# Side-chain swaps in a nanobody against an AraC-like DNA-binding protein

A helical protein surface that mixes charged and hydrophobic side chains poses a chemical problem: a binder must cover the nonpolar groups without stripping water from charges that it cannot pair. The target here, a bacterial AraC-like DNA-binding protein (possibly a single domain of it), presented such a surface to a nanobody.

Target sequence: MLKSPYEIDCIHYAREYLTKNIHTPPSLAELAKIAGINEFKLKNGFKELFDTTVFGYLSEVKLTEAKEQLLSGLAIKVISENMGYSSVQHFSTAFSKKFGISPGKVKMN

Starting nanobody: QVQLVESGGGLVQAGGSLRLSCAASGFTSNIYYNAWYRQAPGKEREWVAAINYKSTFIKYADSVKGRFTISRDNAKNTVYLQMNSLKPEDTAVYYCYVTSHRPYWGQGTQVTVSA

Backbone model:
């Protein structure tokens, strides 16, 4: 799918932009425009290059940052809201799926 | 604490071979993409080869295609660069690069190819 060095660079740029904007993430359409490629190439290229979806990568970055914030003592509700989860329950479910332990148990340790 | 430890560099005669290793430890998030870059004296750092975690994406710079092979051992969390038919122009510091939730760079390992 990715056919040129330019297209590969666009995918890397999109990834970097997501990492720098996890609290106010762009839509897929906005990210494609920012990266200089169409949505189809963005979606498929991200999967080809990173073996994950755009939103899967974003979730990974968010949850990794969330774990650091929990360890530093930030409240679960604050973290959930800052990361854009619709509820603490949705945050906790995603967190537990990734780390195998609930946010509450990480915070207590 | 994330660590990338490069090894396998050294001095070799033209036509020889070296195998570089990049061992990753301390990652709490997924590793998505690995690459090797190199930088010769007075030149900009250039991309050499890349591989994703499942080895379903593998790419090489034209200057090394057919001579270099990137591979990985996920049980050891290690990426390799097998460099065959080495030329003096391959002389450079070789850097390991990892994409996870953010980019990480190794410290570099020197490769010197004598005529």
């Amino acid at each position: 799918m990715l056919k040129s060095p330019y297209e590969i660079d666009c995918i890397h740029y999109a990834r970097e932009y997501l990492t720098k904007n996890i609290h106010t993430p762009p839509s897929l359409a906005e990210l494609a425009k920012i990266a200089g490629i169409n949505e189809f190439k963005l979606k498929n290229g991200f999967k080809e290059l990173f073996d994950t979806t755009v939103f899967g990568y974003l979730s990974e970055v968010k949850l990794t940052e969330a774990k650091e914030q929990l360890l530093s003592g930030l409240a679960i509700k604050v973290i959930s809201e800052n990361m854009g989860y619709s509820s603490v329950q949705h945050f906790s479910t995603a967190f537990s799926k990734k780390f195998g332990i609930s946010p509450g148990k990480v915070k207590m340790n | 604490q994330v660590q990338l430890v490069e090894s396998g560099g050294g001095l070799v005669q033209a036509g020889g071979s070296l195998r570089l290793s990049c061992a990753a430890s301390g990652f709490t998030s997924n590793i998505y993409y690995n690459a090797w870059y190199r930088q010769a004296p007075g030149k900009e750092r250039e991309w050499v080869a890349a591989i994703n975690y499942k080895s379903t994406f593998i790419k090489y710079a034209d200057s090394v295609k057919g001579r270099f092979t990137i591979s990985r051992d996920n049980a050891k969390n290690t990426v390799y660069l097998q460099m065959n038919s080495l030329k003096p122009e391959d002389t450079a510091v070789y850097y390991c690069y990892v994409t996870s939730h953010r980019p990480y760079w190794g410290q570099g390992t020197q490769v010197t190819v004598s005529a």

Nothing was measured at the bench; all structures and effects on binding were computed. Each variant carried one swap and was compared with the baseline, the best design up to that point. Residues are numbered sequentially along each chain, not by an antibody scheme.

## p.Asn30Arg

With p.Asn30Arg in CDR1, predicted affinity was raised relative to the starting design, for which no reliable binding geometry had been found. Arg30 formed a salt bridge with target Asp51 and hydrogen-bonded to its backbone, while its own backbone bonded to target Glu60. The charge pairing may have helped to locate the loop, and the variant became the baseline.

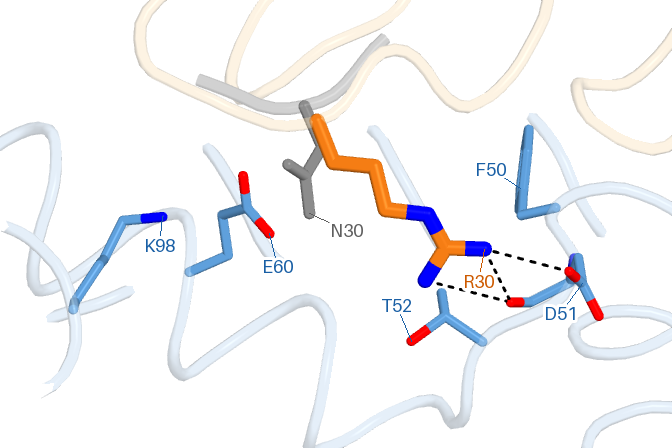
The p.Asn30Arg swap near target Phe50, Asp51, Thr52 and Glu60, with the old side chain gray, the new one orange and target residues blue. Throughout, dashed lines are the polar contacts of just the one model drawn; a bond that most other predictions lack is treated as absent in the text.

## p.Tyr33Leu

According to the prediction, the p.Tyr33Leu variant bound far worse than the baseline. Tyr33, in CDR1, had rested against target His12, Leu49 and Phe50; with leucine, the nanobody could not be placed reliably. Hydrophobicity alone apparently could not replace the reach and flat face of the ring, so tyrosine stayed.

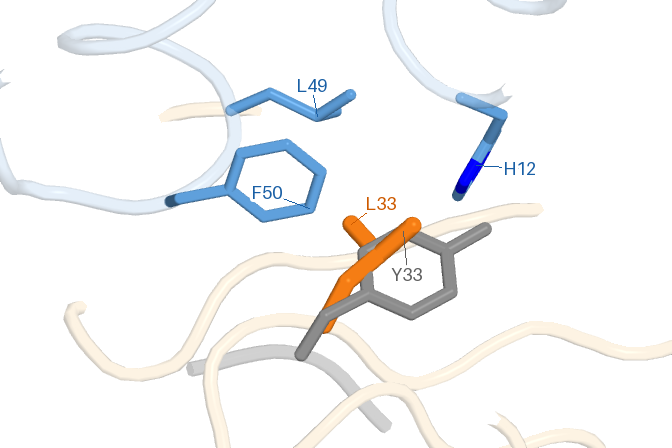
The p.Tyr33Leu swap with target His12, Leu49 and Phe50.

## p.Tyr32Lys

For the p.Tyr32Lys variant, the computed strength of binding shrank sharply. Tyr32, in CDR1, had lain against target Phe50, Thr52, Tyr57 and Glu60, hydrogen-bonding to the last. Lysine gave no convincing complex and was discarded. Although it might have paired with the glutamate, a flexible, charged chain probably suited this partly aromatic patch poorly.

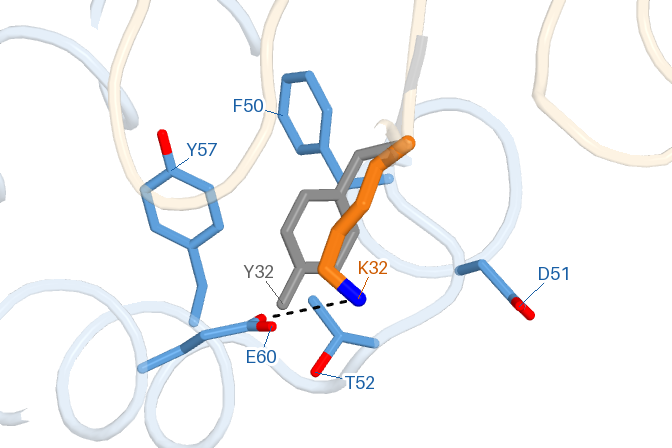
The p.Tyr32Lys swap with target Phe50, Asp51, Thr52, Tyr57 and Glu60.

## p.Tyr32Phe

When binding was modelled for p.Tyr32Phe, the result was a gain over the baseline. Phe32 gave up the hydrogen bond to target Glu60 but preserved the ring's packing, and binder Arg30 now also leaned on that glutamate. The ring therefore seemed to matter more than the hydroxyl. The swap was carried forward.

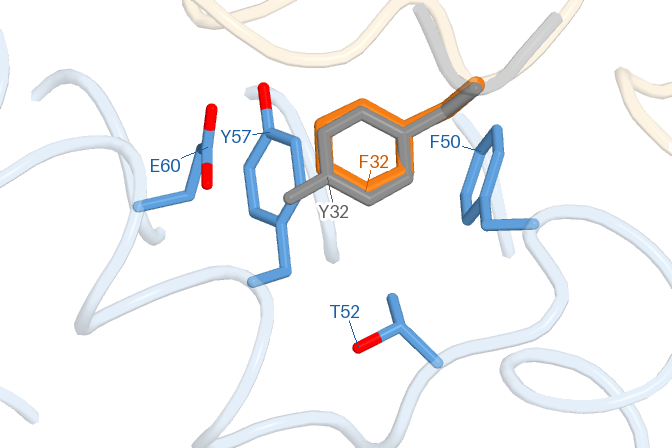
The p.Tyr32Phe swap with target Phe50, Thr52, Tyr57 and Glu60.

## p.Pro103Asp

With p.Pro103Asp in CDR3, predicted affinity rose above the baseline. Proline had only grazed target Arg15, whereas aspartate formed a salt bridge with it. Hydrogen bonds also appeared from binder Tyr97 to target Arg15 and from binder His101 to target Glu68. These gains presumably outweighed repulsion between Asp103 and nearby target Glu16, and the swap was kept.

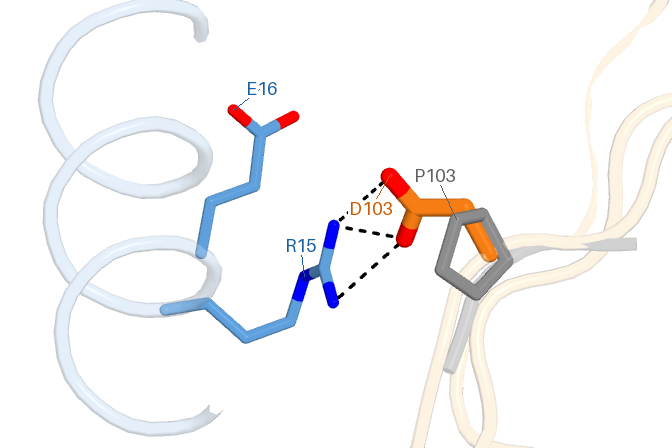
The p.Pro103Asp swap with target Arg15 and Glu16.

## p.Thr99Asp

The p.Thr99Asp variant was predicted to bind far worse than the baseline. Thr99, in CDR3, had sat against target Arg15, yet offering that arginine another carboxylate left no dependable complex. One plausible reason was the cost of dehydrating a charge close to target Phe50 and Tyr57. The swap was rejected.

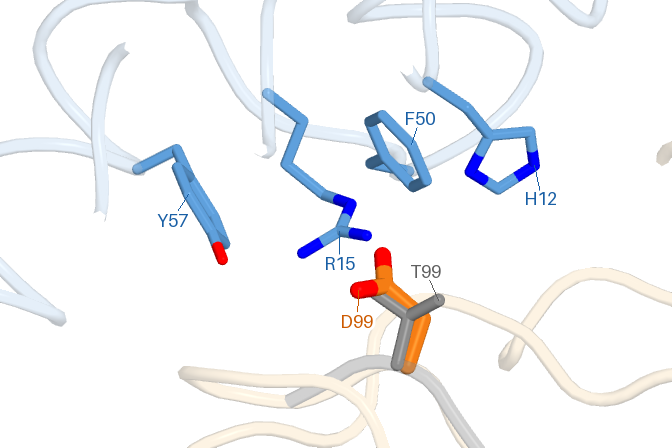
The p.Thr99Asp swap, laid onto the earlier design's pose, with target His12, Arg15, Phe50 and Tyr57.

## p.Phe57Gly

For p.Phe57Gly in CDR2, the modelled strength of binding shrank. Phe57 had covered target Ile8, Glu48 and Leu49, whereas glycine merely brushed Glu48, and binder Ser29 and Arg30 lost their packing against target Glu60. Elsewhere, binder Trp47 met target Ile8, and binder Lys59 bonded to target Glu48 and the Leu2 backbone. These contacts apparently did not make up for the ring, which was retained.

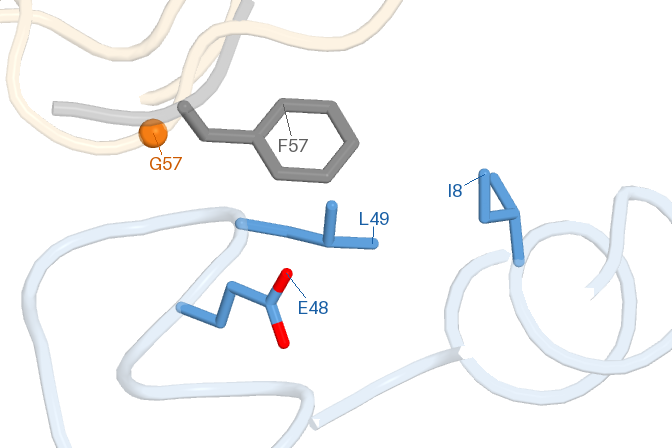
The p.Phe57Gly swap with target Ile8, Glu48 and Leu49.

## p.Phe57Trp

Binding was next computed for p.Phe57Trp, and the result was a loss relative to the baseline. Tryptophan covered the same target residues as phenylalanine and added a hydrogen bond to target Glu48, while binder Arg30 recovered a salt bridge to target Asp51 that had lapsed. The contacts did not explain the loss. Phe57 stayed.

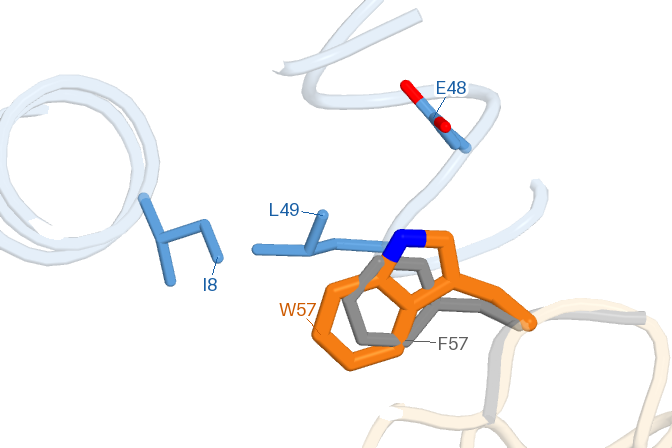
The p.Phe57Trp swap with target Ile8, Glu48 and Leu49.

## p.Arg102Tyr

With p.Arg102Tyr in CDR3, predicted affinity was lowered. Arg102 had made only glancing contact with target Tyr57; tyrosine instead hydrogen-bonded to target Glu65, and binder Ser29 no longer rested on target Glu60. Removing a positive charge near an acidic stretch of the target may have cost more than the new bond returned. Arginine was retained.

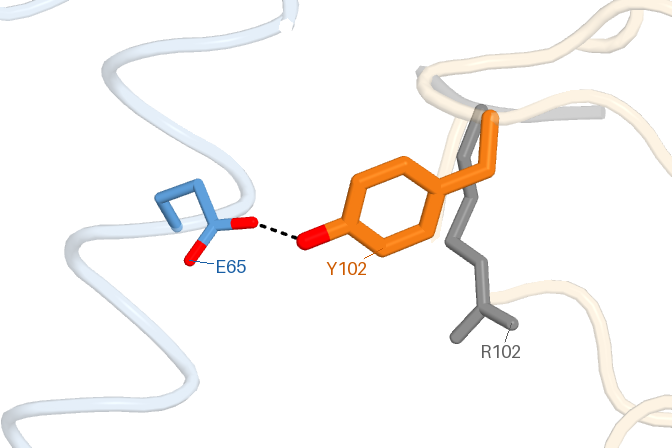
The p.Arg102Tyr swap with target Glu65.

## p.Thr99Ile

According to the prediction, the p.Thr99Ile variant bound far better than the baseline. Isoleucine preserved threonine's contact with target Arg15 and extended to target Phe50. Binder Arg30 gained a hydrogen bond to the Phe50 backbone and a salt bridge with target Asp51, although its packing against target Glu60 disappeared, as did the bond from binder Tyr97 to Arg15. Isoleucine branches like threonine but is longer and lacks the hydroxyl, so it probably buried this nonpolar surface more completely. The variant became the baseline.

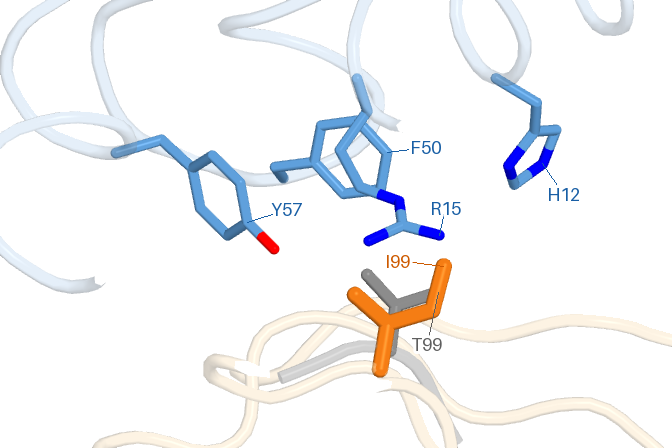
The p.Thr99Ile swap with target His12, Arg15, Phe50 and Tyr57.

## p.Arg30Asn

With the reversion p.Arg30Asn, predicted affinity was neither appreciably raised nor lowered. Asparagine lost arginine's links to target Phe50 and Asp51, but kept the backbone hydrogen bond to target Glu60 and settled against that residue. Arginine had helped the starting design, so the intervening swaps had perhaps made it dispensable. The baseline kept Arg30.

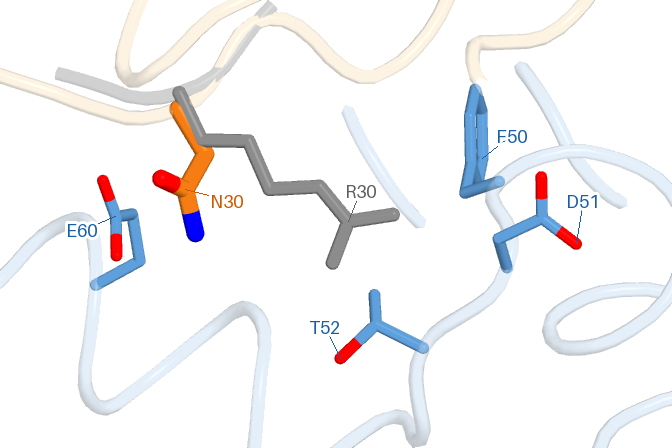
The p.Arg30Asn swap with target Phe50, Asp51, Thr52 and Glu60.

## p.Phe32Tyr

When binding was modelled for the reversion p.Phe32Tyr, the result was approximate parity with the baseline. Both rings lay against target Phe50, Thr52, Tyr57 and Glu60, although binder Ser29 lost its packing against target Thr64 and binder Arg30 its bond to the Phe50 backbone. Phenylalanine's earlier advantage thus seemed to depend on context. Phe32 remained.

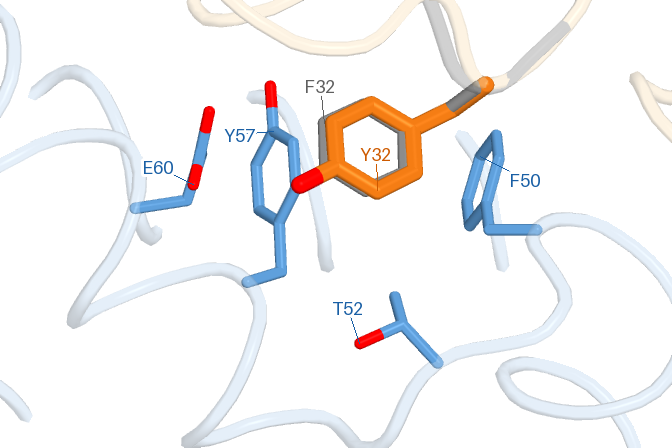
The p.Phe32Tyr swap with target Phe50, Thr52, Tyr57 and Glu60.

## p.His101Arg

With p.His101Arg in CDR3, computed affinity fell below the baseline. Arginine kept histidine's packing against target Val61 and Thr64 and replaced a hydrogen bond to target Glu68 with salt bridges to Glu65 and Glu68. Binder Arg30 gained packing against target Glu60, but binder Arg102 lost the salt bridge it had by then formed with Glu65. The adjacent arginines may have competed for the same carboxylates. His101 was retained.

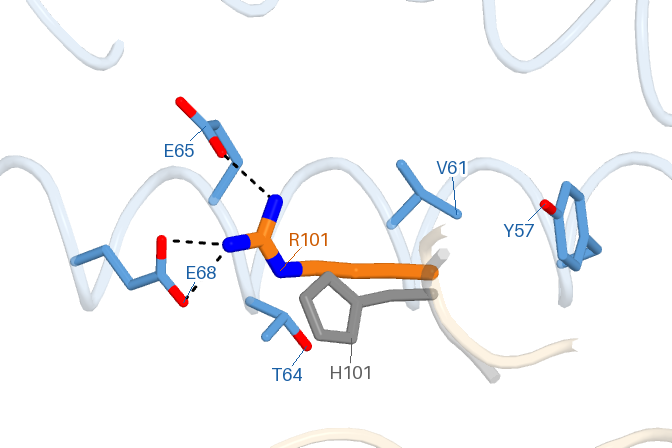
The p.His101Arg swap with target Tyr57, Val61, Thr64, Glu65 and Glu68.

## p.Arg30Ser

The p.Arg30Ser variant was predicted to bind about as well as the baseline. Serine gave up the links to target Phe50 and Asp51 and hydrogen-bonded to target Glu60 through both side chain and backbone. That backbone bond was shared by arginine, asparagine and serine in this background, which may explain the tolerance. The baseline was unchanged.

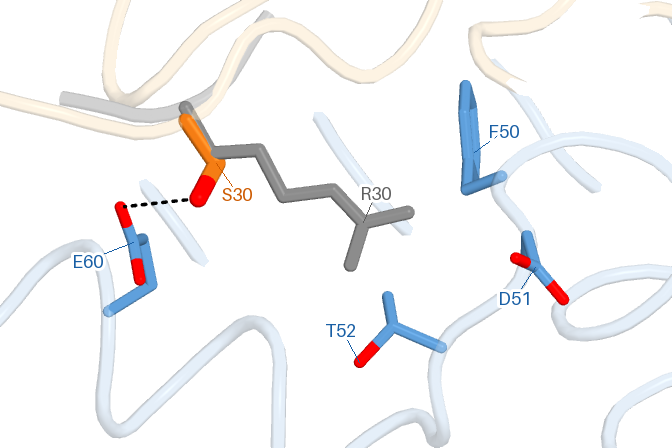
The p.Arg30Ser swap with target Phe50, Asp51, Thr52 and Glu60.

## p.Phe57Val

For the p.Phe57Val variant, the predicted strength of binding shrank greatly. Valine still met target Glu48 but lost Ile8 and Leu49, the hydrophobic part of the patch, while binder Tyr97 regained its bond to target Arg15. Valine was probably too short to span the surface covered by phenylalanine, and it was discarded.

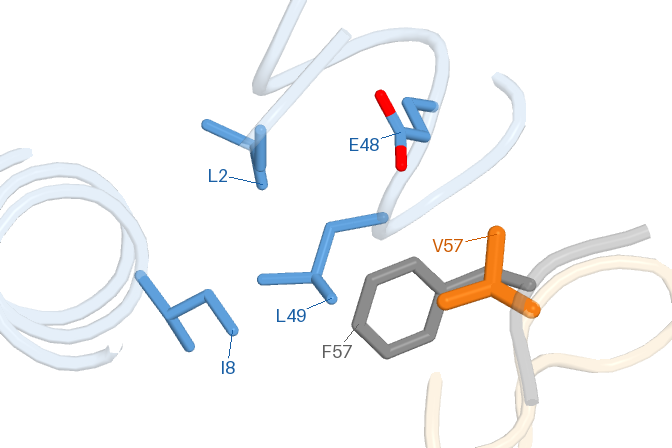
The p.Phe57Val swap with target Leu2, Ile8, Glu48 and Leu49.

## p.Ile99Val

Modelling of p.Ile99Val gave a loss of binding relative to the baseline. Valine, shorter by one carbon, stayed against target Arg15 but no longer reached target Phe50. The bond from binder Tyr97 to Arg15 returned without making up the difference, supporting the inference that contact with Phe50 underlay isoleucine's advantage. Ile99 was kept.

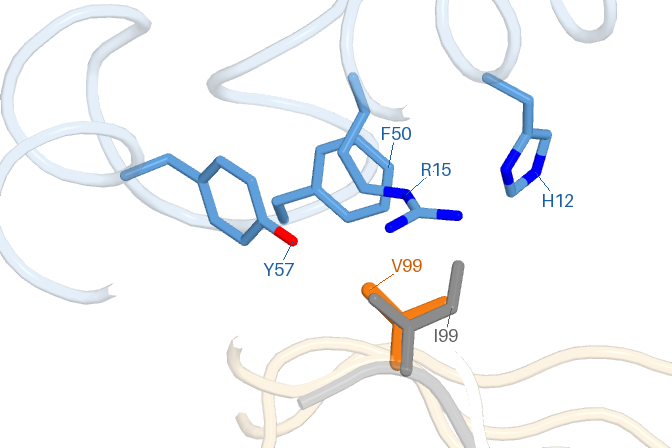
The p.Ile99Val swap with target His12, Arg15, Phe50 and Tyr57.

## p.Ser29Asn

With p.Ser29Asn in CDR1, predicted affinity was essentially unchanged. Asparagine preserved serine's hydrogen bonds to target Glu60 and Thr64, though not its packing against Thr64. Binder His101 gained a backbone bond to target Tyr57, while links from binder Arg30, His101 and Arg102 to target Phe50, Glu68 and Glu65, respectively, were lost. The preserved hydrogen bonds may have mattered more than these shifts. Ser29 stayed.

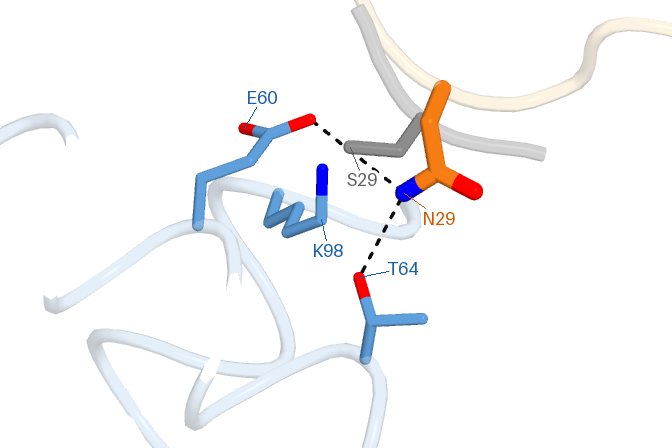
The p.Ser29Asn swap with target Glu60, Thr64 and Lys98.

## The design combining p.Asn30Arg, p.Tyr32Phe, p.Thr99Ile and p.Pro103Asp

The best design overall carried these four swaps. It was predicted to bind far better than the starting nanobody, and its interface was modelled with confidence.

Final nanobody: QVQLVESGGGLVQAGGSLRLSCAASGFTSRIFYNAWYRQAPGKEREWVAAINYKSTFIKYADSVKGRFTISRDNAKNTVYLQMNSLKPEDTAVYYCYVISHRDYWGQGTQVTVSA

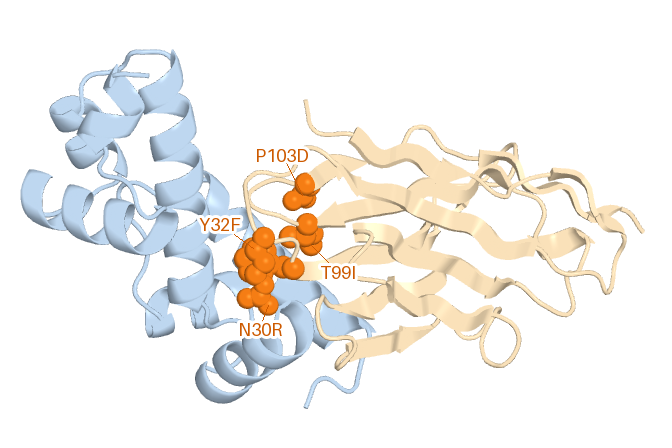
The whole final complex, with the target pale blue, the binder pale orange and the side chains that differ from the start as orange spheres.

The predictions favored, above all, well-fitted nonpolar cover around target Phe50 and the neighboring Ile8 and Leu49. On the binder, this meant an aromatic ring at position 32, tyrosine at 33, phenylalanine at 57 and, at 99, isoleucine, which was long enough to reach Phe50.

Around that core, they favored binder Asp103 opposite target Arg15, and binder His101 and Arg102 facing target Glu65 and Glu68. Binder positions 29 and 30 accepted the other polar residues tried once the rest of the interface was established. Binder Asn52 bonded to the backbone of target Glu48, and binder Lys54 paired with target Asp51, but neither was varied, so their importance remained untested.

The predictions disfavored lysine at binder position 32, leucine at 33, aspartate or a shorter side chain at 99, and either shrinking or enlarging Phe57. Nor did new polar contacts guarantee improvement, as Trp57, Arg101 and Tyr102 showed. The modelled target preferred a binder with closely fitting hydrophobic side chains at the center and complementary charges at the edge.